Designing a minibinder against DNA polymerase III subunit chi

A phenylalanine in a surface loop is our landmark on this target, the chi subunit of DNA polymerase III from Betaproteobacteria. Beside it lie a tryptophan and a proline, with polar residues around them. Our binder is a helical protein of 89 residues. Every structure and outcome we discuss is computed, with the interface judged in a model rather than measured.

Here is the target sequence: MTQIEFIYNLDSYKEGLALILDKRYKNQRTIIFCDNTETSHELSDSLWMNPGFFPNIIWSEKLSSDVQPSENFLIGSQFNKYFDELVINVSGQECSFFSRYEKSIELVLKSDNEKASARERLKKIRECGYEVKLTDAAN

And here is the starting design: NDDDEGKLTPAEMRQFYLIIKSLARAVLEANGLDSDDEDLVLDIVFEVIEDYKNDEEFAETYSDKMTKAELKERVEAALQKVKEERKLQ

A model of the two together, with the target as the first chain:
């Protein structure tokens, strides 16, 4: 059953990624769930340089879901069958395929709108019978 | 951050990654190893990146000028480290 964590009170998604990612994740097949072009490029650049070195590709609809990229980090909003270990949701929206992953981490920004949206997703996930770990980024 | 001197831009880091990956495949082939083993290729690449981060001379030389032969030597050294790490684990 998918392990679910919410990390909240973040100033930015970059901060959230820096809290999660270290050397242990370098080979973990990961989707960073994002459907905003500007955010995708910002996060891609951050993953190349900081918090560490996480080679990544921005997934576009032009790439076939049957192709396995050589990079272990994919930024996008489409399911890819080779990326099945970790999903990090940076969209502020529901990731409909989170249950296909071993672990799902939702990043929640400080704003009241972001927190309210996240509470609704958390409620739905708990109603499905998942246990959820809550992590306050301010602590 | 305040330590951008001698650091690659994201685009340059992508280029470095691609170059090192290509060299890693060639080095694996030359050593009779499976160049299609993506986990092994990435282990070598990450070792080279770690060397780049921890060796100021490497970082300066790569940014300025480094020959293909010098870079290949770094990749060959990284392969040996990866082989030892895998045996010790």

The binder's first helix lays Pro10, Met13, Arg14 and Tyr17 across a patch formed by the target's Asp45, Trp48, Met49, Phe53 and Pro55. Its second helix meets that same Phe53 with Val45, Phe46 and Ile49. Each candidate is made from the best design so far, the current lead, and for now that is the starting design.

We begin with glycine in place of Tyr17 and isoleucine in place of Val45, after which the binder is predicted to lose affinity relative to the current lead. Tyr17 had covered the target's Trp48, Phe53 and Pro55, and Val45 had touched Phe53. Now the model cannot place the binder reliably. Glycine removes a large ring and tends to weaken a helix, so it is the natural suspect, though the mutations are not separated.

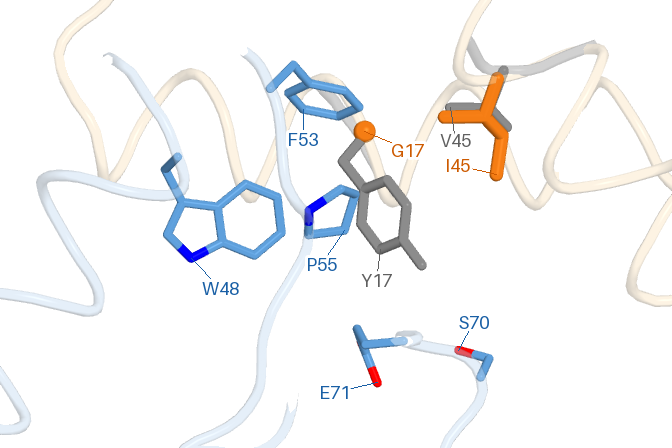
Glycine in place of Tyr17 and isoleucine in place of Val45, overlaid on the earlier pose near Trp48, Phe53 and Pro55, with old side chains gray, new ones orange and target residues blue. Only one of the repeated predictions is pictured each time, with dashes for its possible hydrogen bonds; some don't hold up in repeat predictions, and the text doesn't count them.

Next come isoleucine in place of Thr9 and phenylalanine in place of Arg14. Judged against the current lead, they confer diminished predicted binding. Thr9, in a loop, only grazed the target's Met49, while Arg14 lay against Trp48. No trustworthy pose emerges. A rigid ring may fit beside that tryptophan less well than a flexible arginine, but either mutation could be responsible.

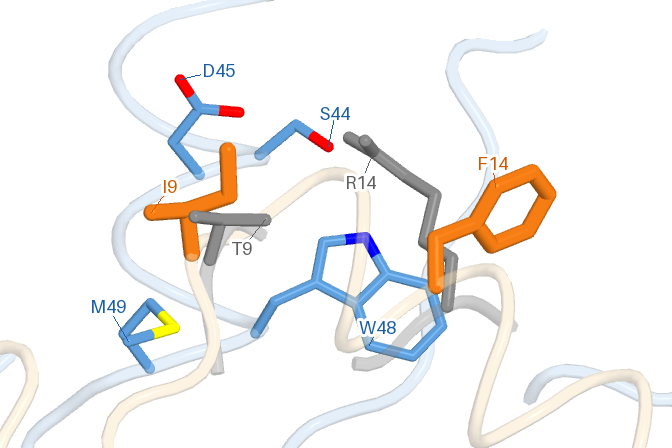
Isoleucine in place of Thr9 and phenylalanine in place of Arg14, with the target's Asp45, Trp48 and Met49.

With lysine in place of both Arg14 and Tyr17, the modelled hold on the target is far looser than the current lead's. Both original residues rested on the target's Trp48, and the candidate finds no dependable position. Lysine keeps arginine's charge but has neither its flat end nor tyrosine's ring, which plausibly leaves this aromatic patch poorly covered.

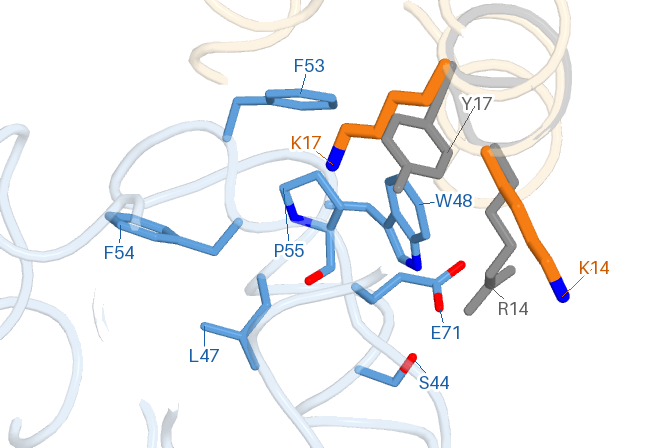
Lysine in place of Arg14 and Tyr17, overlaid on the earlier pose near the target's Trp48, Phe53 and Pro55.

On the second helix, we take histidine in place of Phe46, valine in place of Ile49 and alanine in place of Glu50. The prediction is a tighter binder than the current lead. His46 keeps contact with the target's Lys26 and Phe53 but leaves Pro55, Val49 still meets Phe53, and Ala50 gives up a salt bridge to Lys23. Elsewhere, the target's Glu71 gains a hydrogen bond from Tyr17 and a salt bridge from Lys21, while the binder's Glu38 reaches Ser70. Perhaps the smaller side chains let the binder settle toward that polar loop. No single mutation can take the credit, and all three go forward in the new lead.

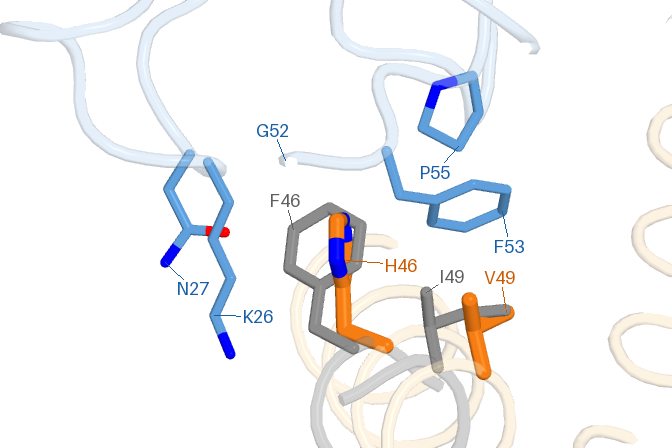
Histidine in place of Phe46 and valine in place of Ile49, with the target's Lys26, Phe53 and Pro55.

Now consider leucine in place of Met13, glutamate in place of Tyr17 and phenylalanine in place of Leu42. After these mutations, we expect a large loss in affinity relative to the current lead. Met13 had sat on the target's Trp48 and Phe53, Tyr17 had joined that patch to Ser70 and Glu71, and Leu42 had merely brushed the surface. The docking becomes uncertain. A negative charge between hydrophobic rings and the target's own Glu71 looks unfavorable, although the other mutations may contribute.

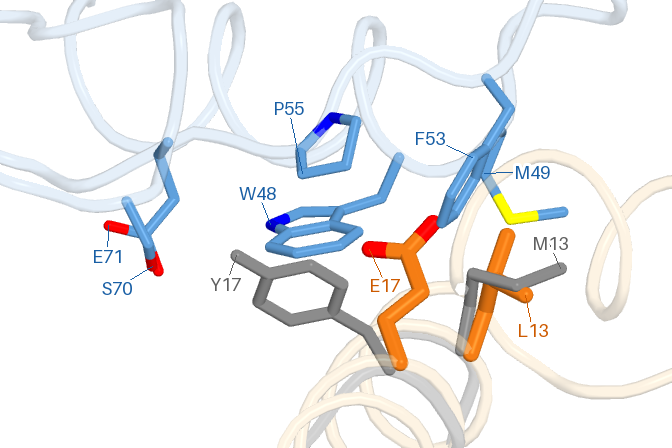
Leucine in place of Met13 and glutamate in place of Tyr17, overlaid on the earlier pose near the target's Trp48, Phe53 and Glu71.

Arginine in place of Pro10, together with leucine in place of Glu38, confers diminished modelled binding against the current lead. Pro10 had rested on the target's Asp45 and Met49. Arg10 forms a salt bridge with Asp45 and touches Trp48 and Met49, and the binder's Asp43 gains a hydrogen bond to Asn27. But Met13 comes off Trp48, and Leu38 hardly reaches Ser70. The new polar contacts apparently do not repay the lost packing.

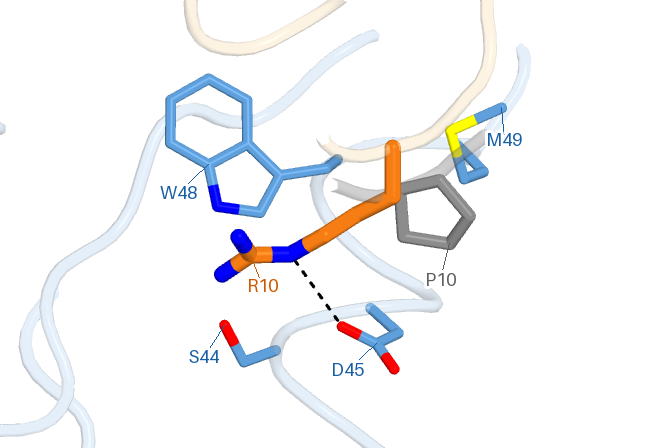
Arginine in place of Pro10, with the target's Asp45, Trp48 and Met49.

With isoleucine in place of both Lys21 and Leu42, the predicted hold is much looser than the current lead's. Lys21 had bonded to the target's Ser70 and Glu71, while Leu42 sat lightly near Pro55, and the model now gives no convincing complex. Isoleucine cannot reproduce those polar bonds, and its branching near the backbone may be awkward at either position.

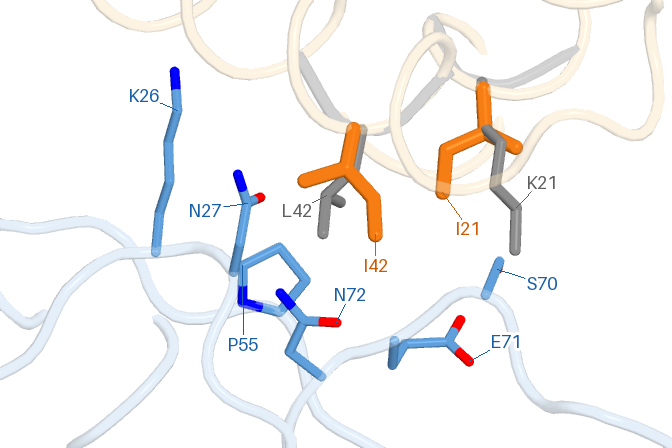
Isoleucine in place of Lys21 and Leu42, overlaid on the earlier pose near the target's Pro55, Ser70 and Glu71.

Threonine in place of Tyr17 and lysine in place of Val45 make, by prediction, a far looser binder than the current lead. Both original residues touched the target's Phe53, and the candidate has no reliable placement. Threonine is probably too short to span the patch, and lysine brings a charge to a hydrophobic contact. Either could matter.

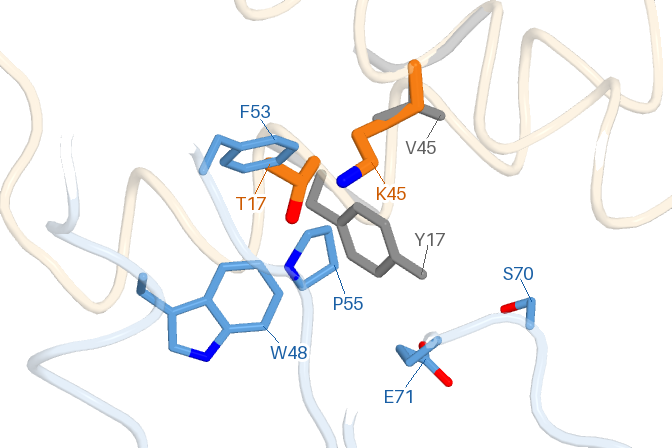
Threonine in place of Tyr17 and lysine in place of Val45, overlaid on the earlier pose near the target's Trp48, Phe53 and Pro55.

After a single mutation, histidine in place of Lys21, the binder shows roughly the same predicted affinity as the current lead. His21 leans on the target's Ser70, without lysine's hydrogen bond or its salt bridge to Glu71. Tyr17 loses its bond to Glu71 and gains one to the backbone of Ser70. The loop seems able to accept another polar arrangement, and the lead stays as it is.

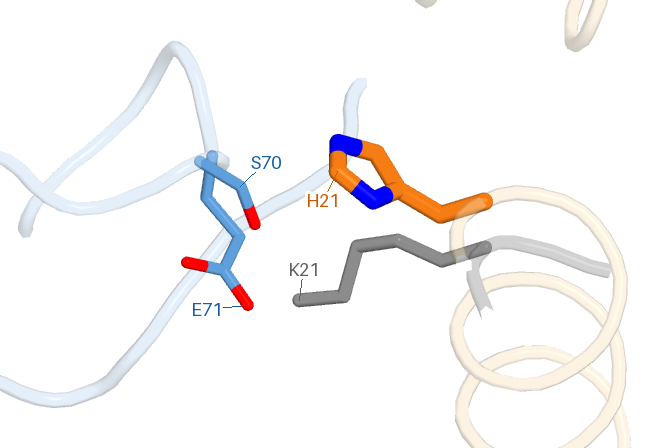
Histidine in place of Lys21, with the target's Ser70 and Glu71.

Judged against the current lead, methionine in place of Leu42 and isoleucine in place of Val45 confer improved computed binding. Met42 sits against the target's Pro55, which leucine only skimmed, and Ile45 stays on Phe53, although Lys21 drops its hydrogen bond to Ser70. A flexible methionine and a slightly larger isoleucine probably fill the space better, and both are carried forward. Since isoleucine is tolerated here, glycine looks more likely to explain our first candidate.

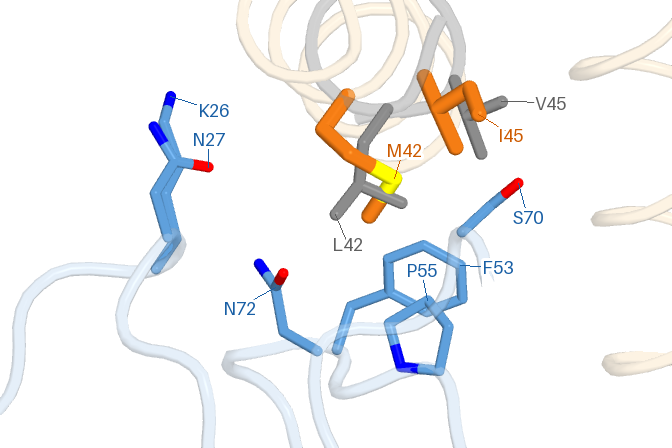
Methionine in place of Leu42 and isoleucine in place of Val45, with the target's Phe53 and Pro55.

With arginine in place of the binder's Lys53, on the second helix, the modelled hold is firmer than the current lead's. Lysine had bonded to the backbone of the target's Pro51. Arginine bonds to the backbones of both Asn50 and Pro51 and lies against the proline, while His46 gains a hydrogen bond to the backbone of Phe53. Arginine's broad end, rich in hydrogen bond donors, seems well suited to a loop's exposed carbonyls. This becomes the lead.

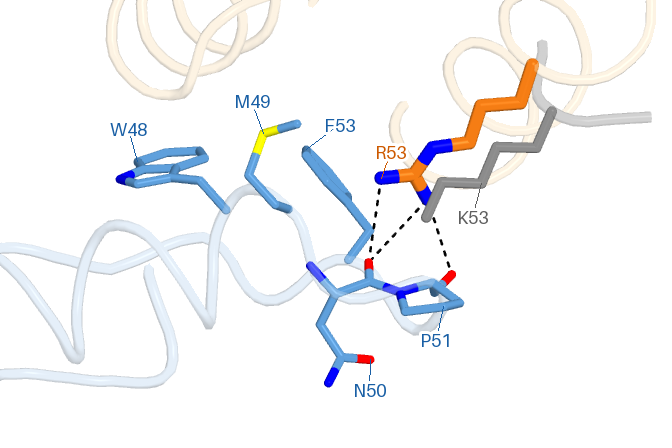
Arginine in place of the binder's Lys53, with the target's Asn50, Pro51 and Phe53.

Glutamate in place of Gln15 and aspartate in place of Glu38 are predicted to make a tighter binder than the current lead. Position 15, on the first helix, has no lasting target contact before or after, and Asp38 meets the target's Ser70 as glutamate did. The contacts do not explain the gain. We keep both mutations.

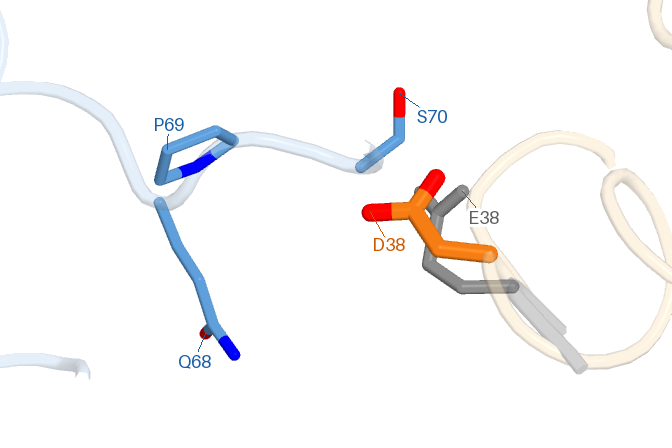
Aspartate in place of Glu38, with the target's Gln68, Pro69 and Ser70.

After the mutation to phenylalanine in place of Tyr17, the model shows a loss in affinity relative to the current lead. The ring still covers the target's Trp48, Phe53 and Pro55, but has no hydroxyl to bond with Glu71. Lys21 also loses its salt bridge to Glu71, and His46 its backbone bond to Phe53. This isolated mutation suggests that the hydroxyl helps organize the polar contacts around it.

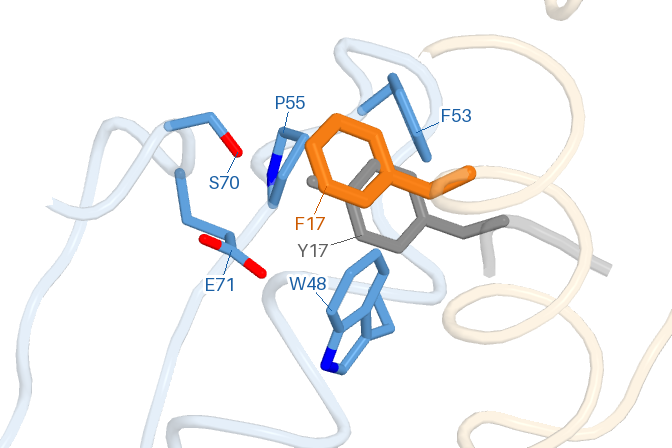
Phenylalanine in place of Tyr17, with the target's Trp48, Phe53, Pro55 and Glu71.

Asparagine in place of Gly6, valine in place of Lys21 and alanine in place of Leu88 confer diminished predicted binding against the current lead. Positions 6 and 88 lie in loops and make no steady target contact either way. In this lead, Lys21 bonds to both Ser70 and Glu71 of the target, and valine engages neither. The binder's Arg25 picks up a hydrogen bond to Ser70, apparently without making up the difference.

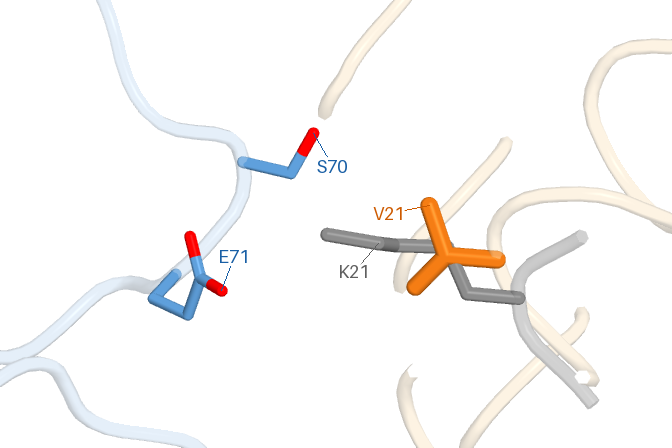
Valine in place of Lys21, with the target's Ser70 and Glu71.

With valine in place of Lys21 alone, the computed hold is looser than the current lead's. Val21 again falls out of contact, and although the binder's Arg25 and Asp38 both hydrogen bond to the target's Ser70, the salt bridge to Glu71 is gone. So this mutation is enough to cause a predicted loss. Given that histidine was tolerated, the position probably needs reach and polarity more than charge itself.

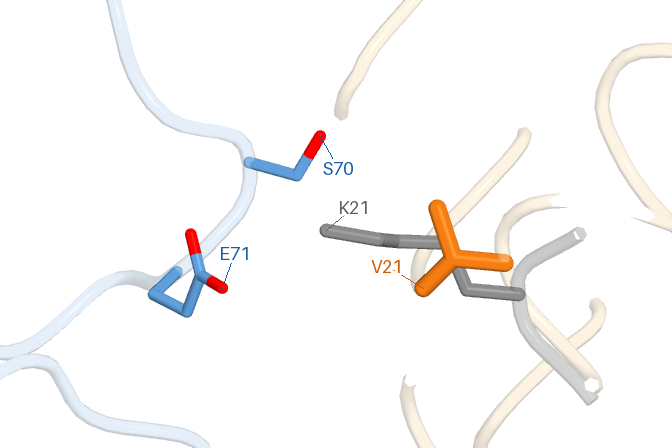
Valine in place of Lys21 as a single mutation, with the target's Ser70 and Glu71.

Phenylalanine in place of Tyr17, alanine in place of Val48 and asparagine in place of Lys68 are expected to make a much looser binder than the current lead. Phe17 keeps its packing and also touches the target's Ser70, and the binder's Phe16 reaches Phe53. Yet the hydroxyl's bond to Glu71 is gone, Lys21 releases Ser70 and Glu71, and Arg53 releases Asn50. The binder's positions 48 and 68 have no lasting target contact, so the steeper fall than with Phe17 alone may reflect a disturbance of its own fold.

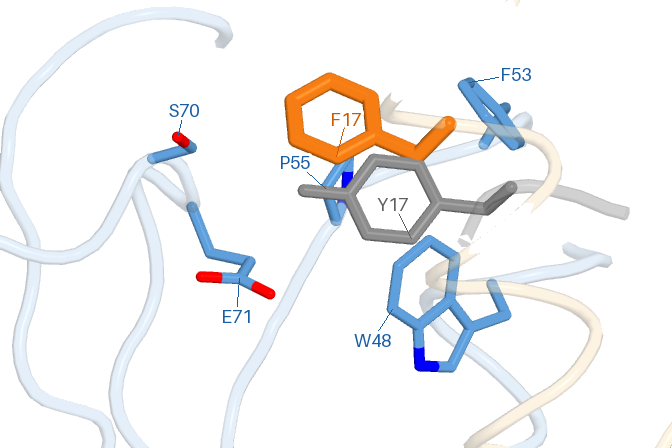
Phenylalanine in place of Tyr17, with the target's Trp48, Phe53, Pro55, Ser70 and Glu71.

The best design overall therefore carries Glu15, Asp38, Met42, Ile45, His46, Val49, Ala50 and Arg53. Its interface is modelled with confidence, and it is predicted to bind far better than the starting design.

Its sequence is: NDDDEGKLTPAEMREFYLIIKSLARAVLEANGLDSDDDDLVMDIIHEVVADYRNDEEFAETYSDKMTKAELKERVEAALQKVKEERKLQ

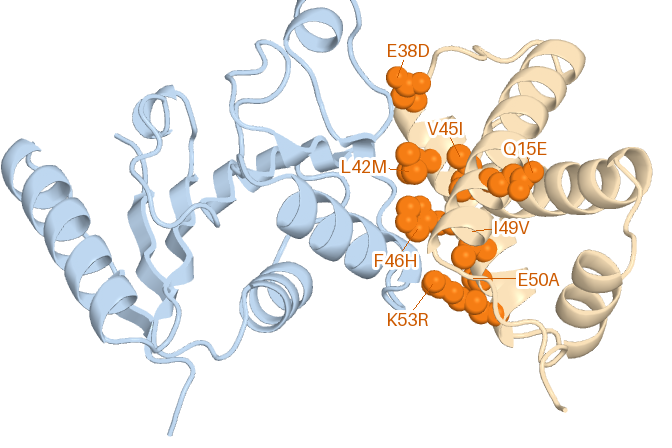
The whole final complex, with the target pale blue, the binder pale orange and the side chains that differ from the start as orange spheres.

What, then, does this target want? The predictions favor hydrophobic cover over its Trp48, Phe53 and Pro55, supplied by the binder's Met13, Tyr17, Met42, Ile45 and Val49, with Pro10 and Arg14 retained against the target's helix. Position 17 does best as tyrosine, whose ring covers the patch while its hydroxyl reaches Glu71.

Around that core, the predictions favor polar partners for the target's loops: lysine at 21, or histidine as in an earlier lead, and aspartate at 38 beside Ser70, with histidine at 46 and arginine at 53 bonding to the backbone between Asn50 and Phe53. They argue against removing the hydroxyl at 17 or putting a branched hydrophobic residue at 21. Small or charged residues at 17, a charge at 45 and replacements for Arg14 also look risky, though those appear only alongside other mutations.